# Fitting a helical minibinder to a ricin B lectin domain

A surface rich in polar side chains poses a chemical problem: a binder must displace water from them and offer something in return, while also covering the nonpolar groups between them. The target here, a ricin B lectin domain-containing protein from Streptomyces, presents such a mixture of amides, charges and aromatic rings.

Target sequence: MPAMNKLARVSIVASAMSAALSMFAGMAPSASAASGPRLMNDNNYCLGSQGGANRTNALQWYCNSNPDQSWHFNKMGSDSHGTYYRVTNDNGQCLGINGVSKASGATATVWDCNGNKDQLWYWQKGSSAGWYQMINRNSQMCLGTKGSAVGAKAIQWPCNGNPDQRWGQLDH

Starting binder, 63 residues: MEKIEKIIEKFPSEFEGLYKNLIEYYKNASKESVEILIESLRLKPYTDEEYELLKDYFKELVK

The two are predicted to dock like this:
């Protein structure tokens, strides 16, 4: 699993594709054009926000260098479940759940930041070493995708440890 | 596609399960996205031999 390389590679290992392959939660990038890491799942896709259009579904997509695949984790507080974050793209939109829903299968969207609990996420180690879960503060469900295909919509779903719910940060 | 089939023939068939699903997932990706994929595979639980096969395969695919 990713421990097997993500912890080591998150710490120090830079791969040849990008000078910004440092993958540290909480580590600020140098003053470069890239601002936040990609969020890659174990389906080998990156979370995208469809070019940054307002109020759109997030989806898994081919990993690329576009701003809609650049995500910022801003610590907002802590509770009995852990530290929670606002997760924003480079357009400043917040990752949340459509309609503030608590339903399984509700779609994840990018939206104006509004402080609702559906726009707050825990970032916690999962059962697979080196992989993390994104857990929605409103529903306590995990960010996943509706299927394994490129373009599958991001959804919240009961945490099950499957590849679509295993996330890592991949620097630009 | 004919190119993909030709590339598969160059690699050991006993490892077909290793890369068949990745081919399907990335068959329409840009060269840039395939190069990012190759880098990201270092984070996955592949043996060194498996990683090198995947890297070589995808480098050939986007050549």
């Amino acid at each position: 699993m990713p421990a097997m390389n993500k912890l080591a590679r998150v710490s120090i290992v830079a791969s040849a594709m990008s000078a910004a392959l440092s993958m540290f939660a909480g580590m600020a990038p140098s003053a470069s054009a890239a601002s936040g890491p990609r969020l890659m799942n174990d389906n080998n896709y990156c979370l995208g926000s469809q070019g940054g259009a307002n109020r759109t579904n997030a989806l898994q997509w081919y990993c690329n260098s576009n701003p809609d695949q650049s995500w910022h984790f801003n610590k907002m507080g802590s509770d009995s479940h852990g530290t929670y974050y606002r997760v924003t793209n480079d357009n400043g939109q917040c990752l949340g759940i459509n309609g503030v829903s608590k339903a399984s299968g509700a779609t994840a969207t990018v939206w104006d930041c509004n402080g609702n609990k559906d726009q707050l996420w825990y970032w916690q180690k999962g059962s697979s070493a080196g992989w993390y879960q994104m857990i929605n503060r409103n529903s306590q469900m995990c960010l996943g995708t509706k299927g394994s295909a490129v373009g599958a919509k991001a959804i919240q779903w009961p945490c099950n440890g499957n590849p679509d719910q295993r996330w890592g940060q991949l620097d630009h | 596609m004919e190119k993909i089939e030709k590339i598969i023939e160059k690699f050991p068939s006993e490892f077909e399960g290793l890369y068949k699903n990745l081919i399907e997932y990335y068959k329409n990706a840009s060269k840039e996205s395939v190069e990012i994929l190759i880098e990201s595979l270092r984070l996955k639980p592949y043996t060194d031999e498996e990683y090198e096969l995947l890297k070589d395969y995808f480098k050939e695919l986007v050549k």

All structures are predicted, and every verdict on binding is computed from their interfaces rather than measured. Each design is compared with the baseline, the best binder up to that point.

Initially, binder Tyr25 and Tyr26 in helix 2 lie against target Tyr45, with Tyr26 also reaching target Asn44 and Tyr62. In helix 3, binder Glu32 and Ser33 hydrogen-bond to target Ser65 and the Cys63 backbone, respectively. In the following loop, binder Lys44 forms a salt bridge with target Asp42 and a hydrogen bond to target Asn44.

## Design 1: Glu35 to Arg and Lys44 to Tyr

This pair is predicted to impair binding. Binder Glu35, in helix 3, has no persistent contact to lose, but tyrosine cannot reproduce the salt bridge from Lys44 to target Asp42. The missing charge is a plausible cause, although the variant cannot be placed reliably on the target.

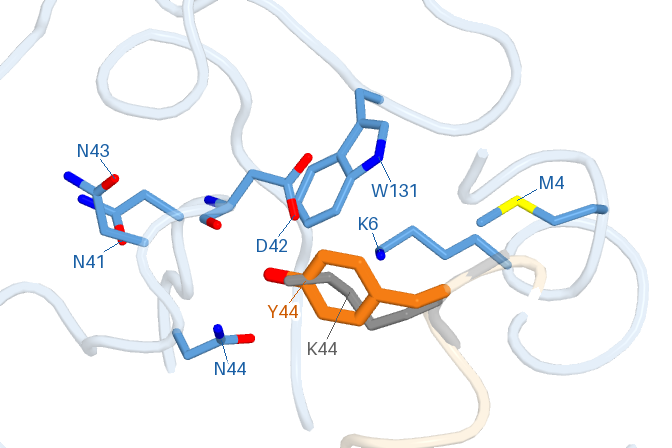
Lys44 to Tyr overlaid on the baseline pose near target Asp42, Asn44 and Trp131, with the old side chain gray, the new one orange and target residues blue. In every panel, a dashed line is a polar contact in that particular model; the text counts only contacts that most of the models share.

## Design 2: Glu35 to Asp and Glu39 to Asp

Shortening these helix 3 acids gives a predicted loss. Neither glutamate steadily touches the target, and the variant's position is uncertain, so contacts offer no explanation. Aspartate favors helices less than glutamate does, which may contribute.

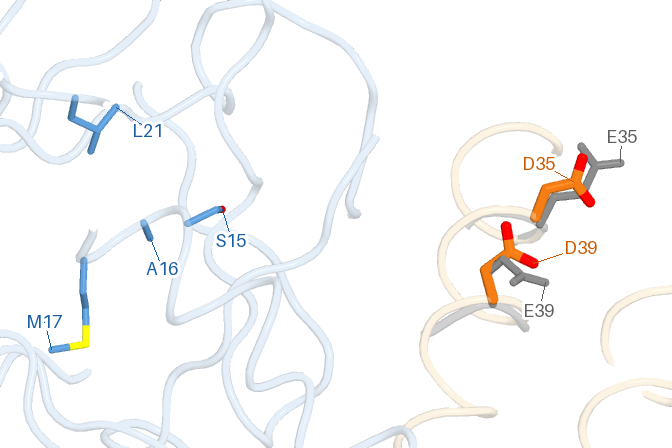
Glu35 to Asp and Glu39 to Asp, with target Ser15, Ala16, Met17 and Leu21.

## Design 3: Glu35 to Ala and Glu39 to Leu

The predicted effect is negative, and no dependable binding mode emerges. Alanine and leucine both suit helices, so helix preference cannot account for every loss at these positions. The cause remains unclear.

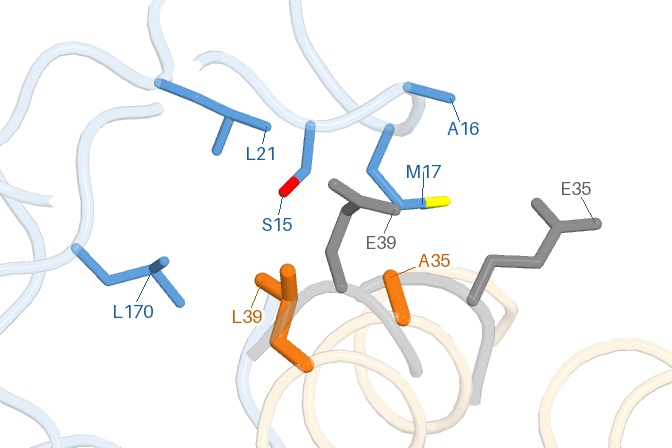
Glu35 to Ala and Glu39 to Leu overlaid on the baseline pose, near target Met17, Leu21 and Leu170.

## Design 4: Tyr26 to Phe and Leu43 to Ala

These mutations are predicted to destabilize the complex. Binder Tyr26 hydrogen-bonds to the backbone of target Asn44, and phenylalanine keeps the ring but lacks the hydroxyl. Alanine shortens Leu43, which rests against target Lys6 from helix 3. With the new arrangement unresolved, either change could be responsible.

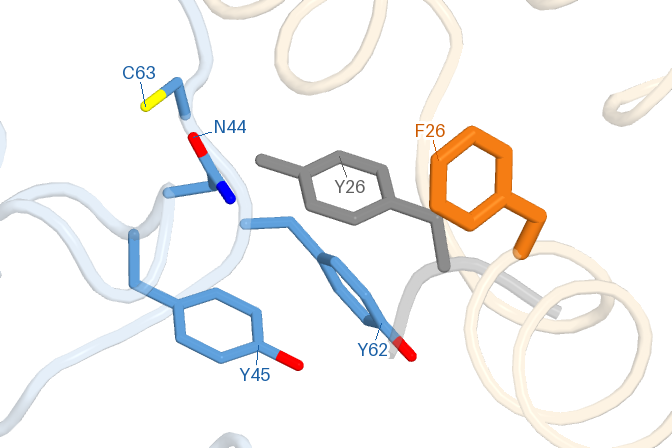
Tyr26 to Phe overlaid on the baseline pose, beside target Asn44, Tyr45, Tyr62 and Cys63.

## Design 5: Tyr26 to Phe and Arg42 to Tyr

A predicted loss follows, again without a trustworthy placement. Binder Arg42, in helix 3, has no regular target partner. Two losses sharing Phe26 suggest that the hydroxyl helps in this baseline's orientation, though neither isolates it.

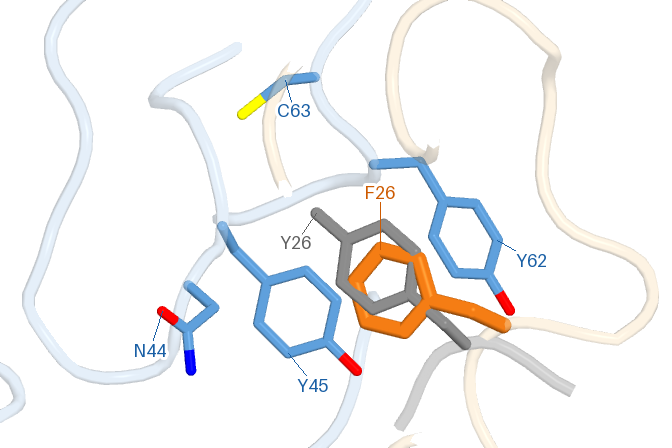
Tyr26 to Phe overlaid on the baseline pose, with target Asn44, Tyr45, Tyr62 and Cys63.

## Design 6: Tyr25 to Val and Lys44 to Met

The combination is predicted to impair binding. Valine removes the binder ring lying on target Tyr45, while methionine offers roughly lysine's length without a charge for target Asp42. Both are plausible costs, but the docking is too uncertain to separate them.

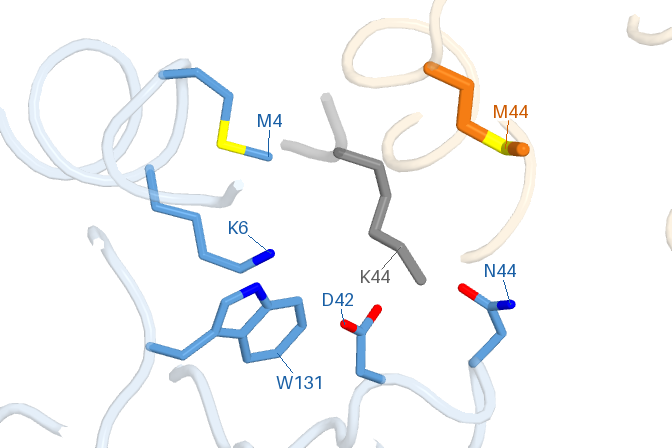
Lys44 to Met overlaid on the baseline pose, near target Asp42, Asn44 and Trp131.

## Design 7: Leu37 to Val and Glu39 to Asp

Here the predicted effect is negative. Binder Leu37 reaches from helix 3 to target Asn44, and the shorter valine may fall short. Both replacements also favor helices less, and the model settles on no clear orientation.

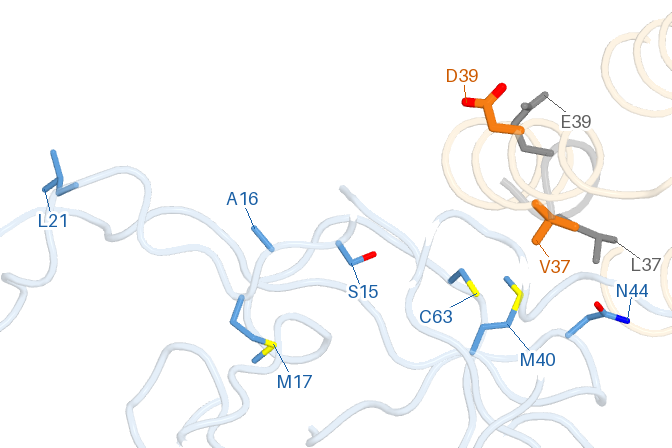
Leu37 to Val and Glu39 to Asp, with target Met17, Met40, Asn44 and Cys63.

## Design 8: Tyr25 to His and Glu39 to Lys

This pair is predicted to improve binding. Binder His25 preserves the contact and backbone hydrogen bond with target Tyr45, adds a backbone hydrogen bond with target Tyr62, and touches target Ser148. A smaller polar ring may fit this aromatic patch better. Binder Lys39 sits near the like-charged target Arg38, which offers no obvious benefit, though neither mutation is tested alone. Both enter the baseline.

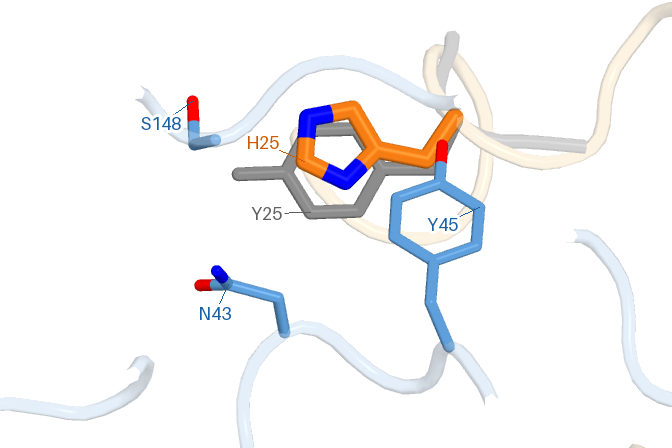
Tyr25 to His, beside target Asn43, Tyr45 and Ser148.

## Design 9: Leu43 to Asn and Lys44 to Leu

The result is a large predicted loss, with no reliable model of the complex. In the new baseline, binder Leu43 only grazes target Leu7, Gln169 and Leu170, whereas Lys44 lies against target Trp131 while bonding to target Asp42 and Asn44. Leucine can supply neither polar interaction. Every uncharged replacement for Lys44 accompanies a loss, suggesting that its charge matters.

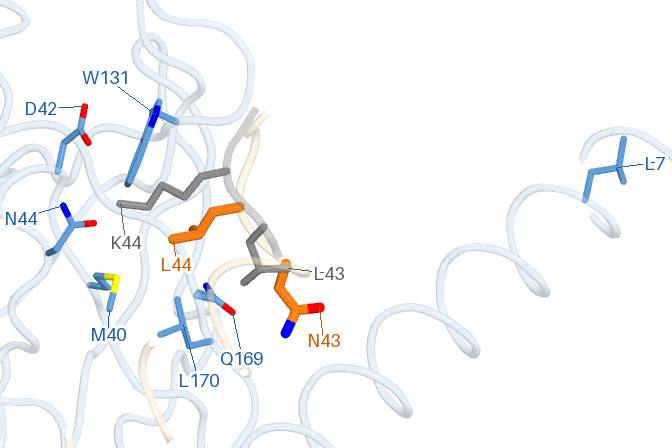
Leu43 to Asn and Lys44 to Leu, with target Met40, Asp42, Asn44, Trp131 and Leu170.

## Design 10: Glu32 to Arg and Lys44 to Arg

The two arginines are predicted to destabilize the complex. Binder Arg44 keeps all of lysine's partners. Binder Arg32 still hydrogen-bonds to target Ser65, but loses glutamate's bond to that residue's backbone and its contact with target Asn64. Elsewhere, binder Tyr26 gains a hydrogen bond to the target Cys63 backbone, and His25 loses its bond to target Tyr62.

The thinner contacts at position 32 may explain the loss: a carboxylate can accept a hydrogen bond from a backbone NH, which arginine's side chain cannot.

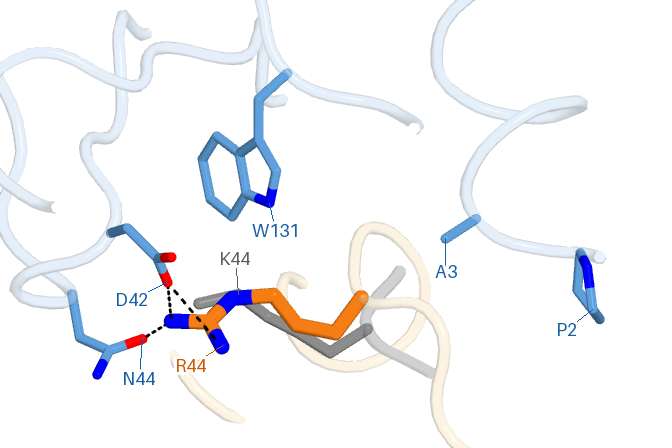
Lys44 to Arg, beside target Asp42, Asn44 and Trp131.

## Design 11: Arg42 to Glu and Leu43 to Phe

Predicted binding is essentially unchanged. The binder shifts, with its Glu42 brushing target Ala8 and Arg9 and its Phe43 skimming Ala8. Binder Asp48 gains a salt bridge to target Arg9, but an added ion pair need not bring a net benefit. The baseline stays.

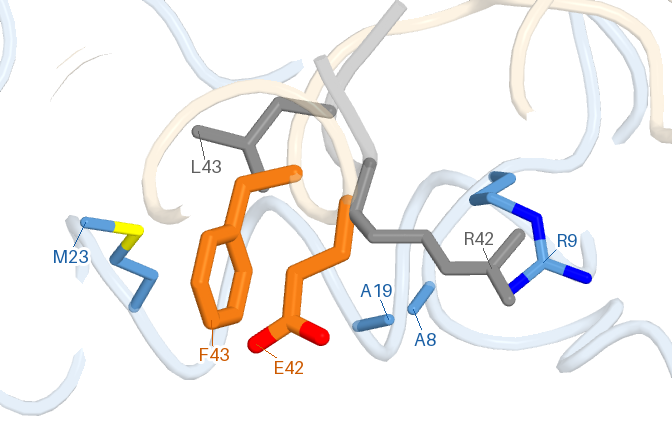
Arg42 to Glu and Leu43 to Phe, with the old binder overlaid on the new pose, near target Ala8 and Arg9.

## Design 12: His25 to Tyr and Ile36 to Asn

These changes are predicted to impair binding severely, leaving the orientation undetermined. Binder Ile36, in helix 3, nestles against target Arg38, Cys63 and Asn64. Even polar residues offer nonpolar surface, which isoleucine probably covers better than an amide does. Undoing the earlier histidine substitution may add to the cost.

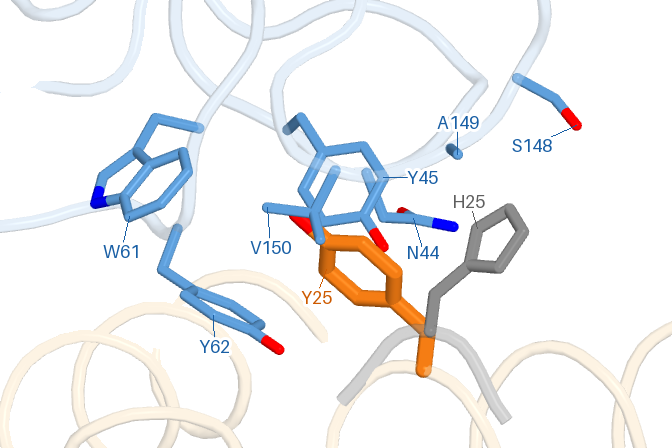
His25 to Tyr overlaid on the baseline pose, near target Tyr45, Tyr62 and Ser148.

## Design 13: Ala29 to Asp and Arg42 to Ser

This design brings a predicted loss. Binder Ala29, in the loop between helices 2 and 3, sits against target Tyr62, where a carboxylate might be costly to strip of water. Arg42 has no lasting contact to give up. The explanation is tentative because the variant's placement is doubtful.

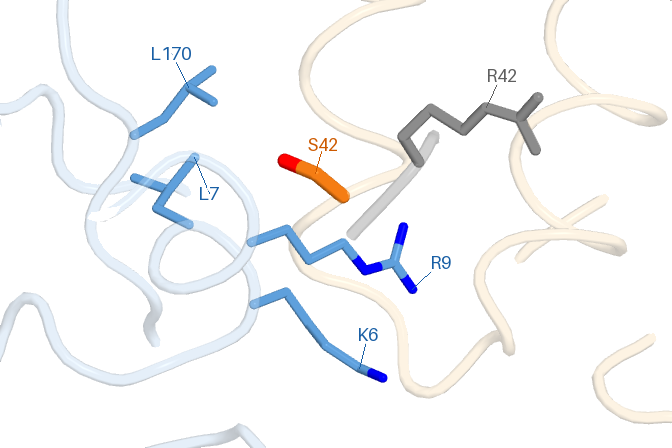
Arg42 to Ser, with target Lys6, Leu7, Arg9 and Leu170.

## Design 14: Tyr26 to Met and Ile36 to Gln

The predicted effect is strongly negative, and no convincing docking is found. Methionine lacks the ring and hydroxyl that binder Tyr26 presents to target Asn44, Tyr45 and Tyr62. Glutamine puts an amide at position 36, as in the other large loss there. This supports a need for a hydrophobic side chain without isolating it.

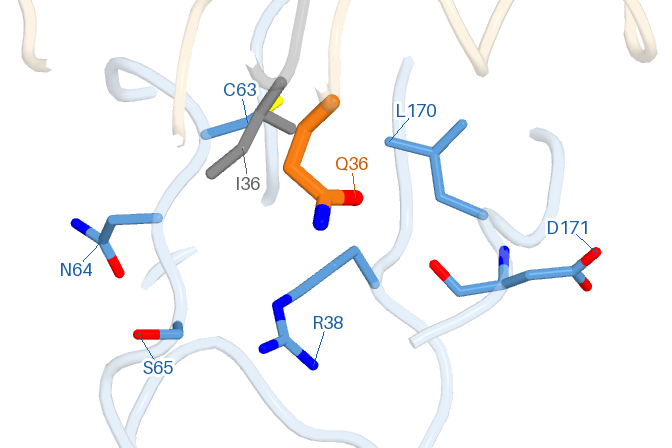
Ile36 to Gln, beside target Arg38, Cys63, Asn64 and Leu170.

## Design 15: Leu18 to Phe and Ser40 to Gly

This pair produces a large predicted gain. Binder Leu18, in helix 2, has no steady contact, and Phe18 just reaches target Asn44. Binder Ser40, in helix 3, rests on target Met40 and Leu170, which Gly40 touches only lightly.

The larger change is a shift of the whole binder. Its Asn21 now meets target Asn44 and its Leu43 meets target Met40, while its Leu22 leaves Asn44 and its His25 leaves target Tyr45. Binder Glu14 approaches the like-charged target Asp42. Removing the serine side chain may let helix 3 reseat, or phenylalanine may alter the binder's own packing. Both mutations are carried forward.

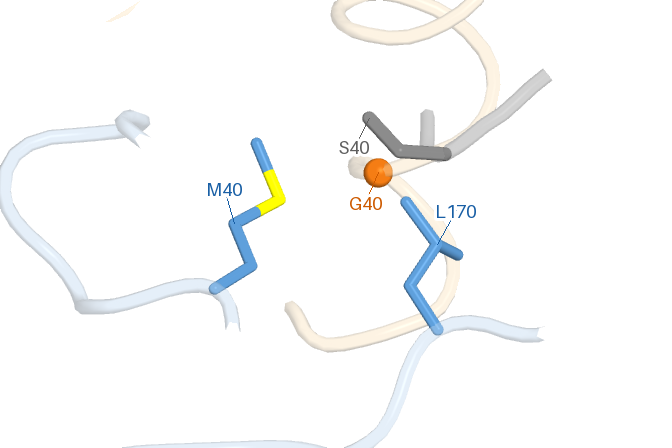
Ser40 to Gly, facing target Met40 and Leu170.

## Design 16: Tyr26 to Lys and Lys59 to Glu

These mutations are predicted to stabilize the complex. Binder Tyr26 had bonded to the backbone of target Asn44 and Cys63 and touched target Tyr45 and Tyr62, yet Lys26 makes no consistent contact. Position 59, in helix 4, has none before or after.

Instead, binder Asn21 gains a hydrogen bond to target Asn44, and binder Glu24 bonds to target Tyr45 and Tyr62, while His25 loses its backbone bond to Tyr62. These new bonds may outweigh those surrendered, so the value of Tyr26 appears to depend on its surroundings. Both mutations are kept.

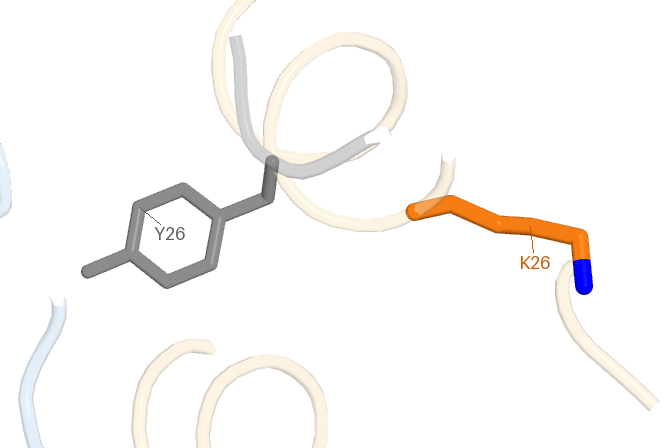
Tyr26 to Lys, with the old binder overlaid on the new pose and no target residue close enough to draw.

## The resulting binder

Design 16 is the best overall, with a confidently modelled interface and a large predicted gain over the start. It carries Leu18 to Phe, Tyr25 to His, Tyr26 to Lys, Glu39 to Lys, Ser40 to Gly and Lys59 to Glu.

Its sequence: MEKIEKIIEKFPSEFEGFYKNLIEHKKNASKESVEILIKGLRLKPYTDEEYELLKDYFEELVK

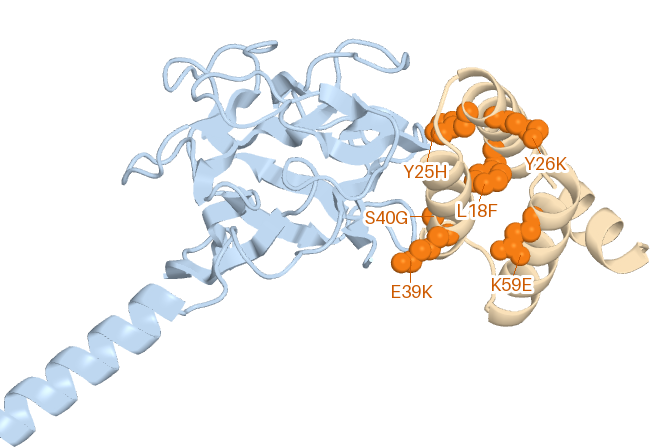
The whole final complex, with the target pale blue, the binder pale orange and side chains that differ from the start as orange spheres.

## What this target wants from a binder

The predictions favor a long, positive side chain at binder position 44, pairing with target Asp42, bonding to target Asn44 and lying along target Trp131. They also favor hydrophobic residues on helix 3: Ile36 against target Arg38, Cys63 and Asn64, Leu37 against target Asn44, and Leu43 against target Met40, Trp131 and Gly168. Gly40, opposite target Met40 and Leu170, is favored together with Phe18.

Around target Tyr45 and Tyr62, the preferred model uses binder Glu24 for hydrogen bonds and His25 for ring contact, with the small Ala29 against Tyr62. Binder Asn21, Glu32 and Ser33 supply polar partners for target Asn44, Ser65 and the Cys63 backbone, respectively.

The predictions argue most strongly against an uncharged residue at binder position 44 or an amide at 36, and more tentatively against aspartate at 29 or arginine at 32. Because every mutation is tested in a pair, these preferences remain inferences, to be rechecked whenever the binder shifts.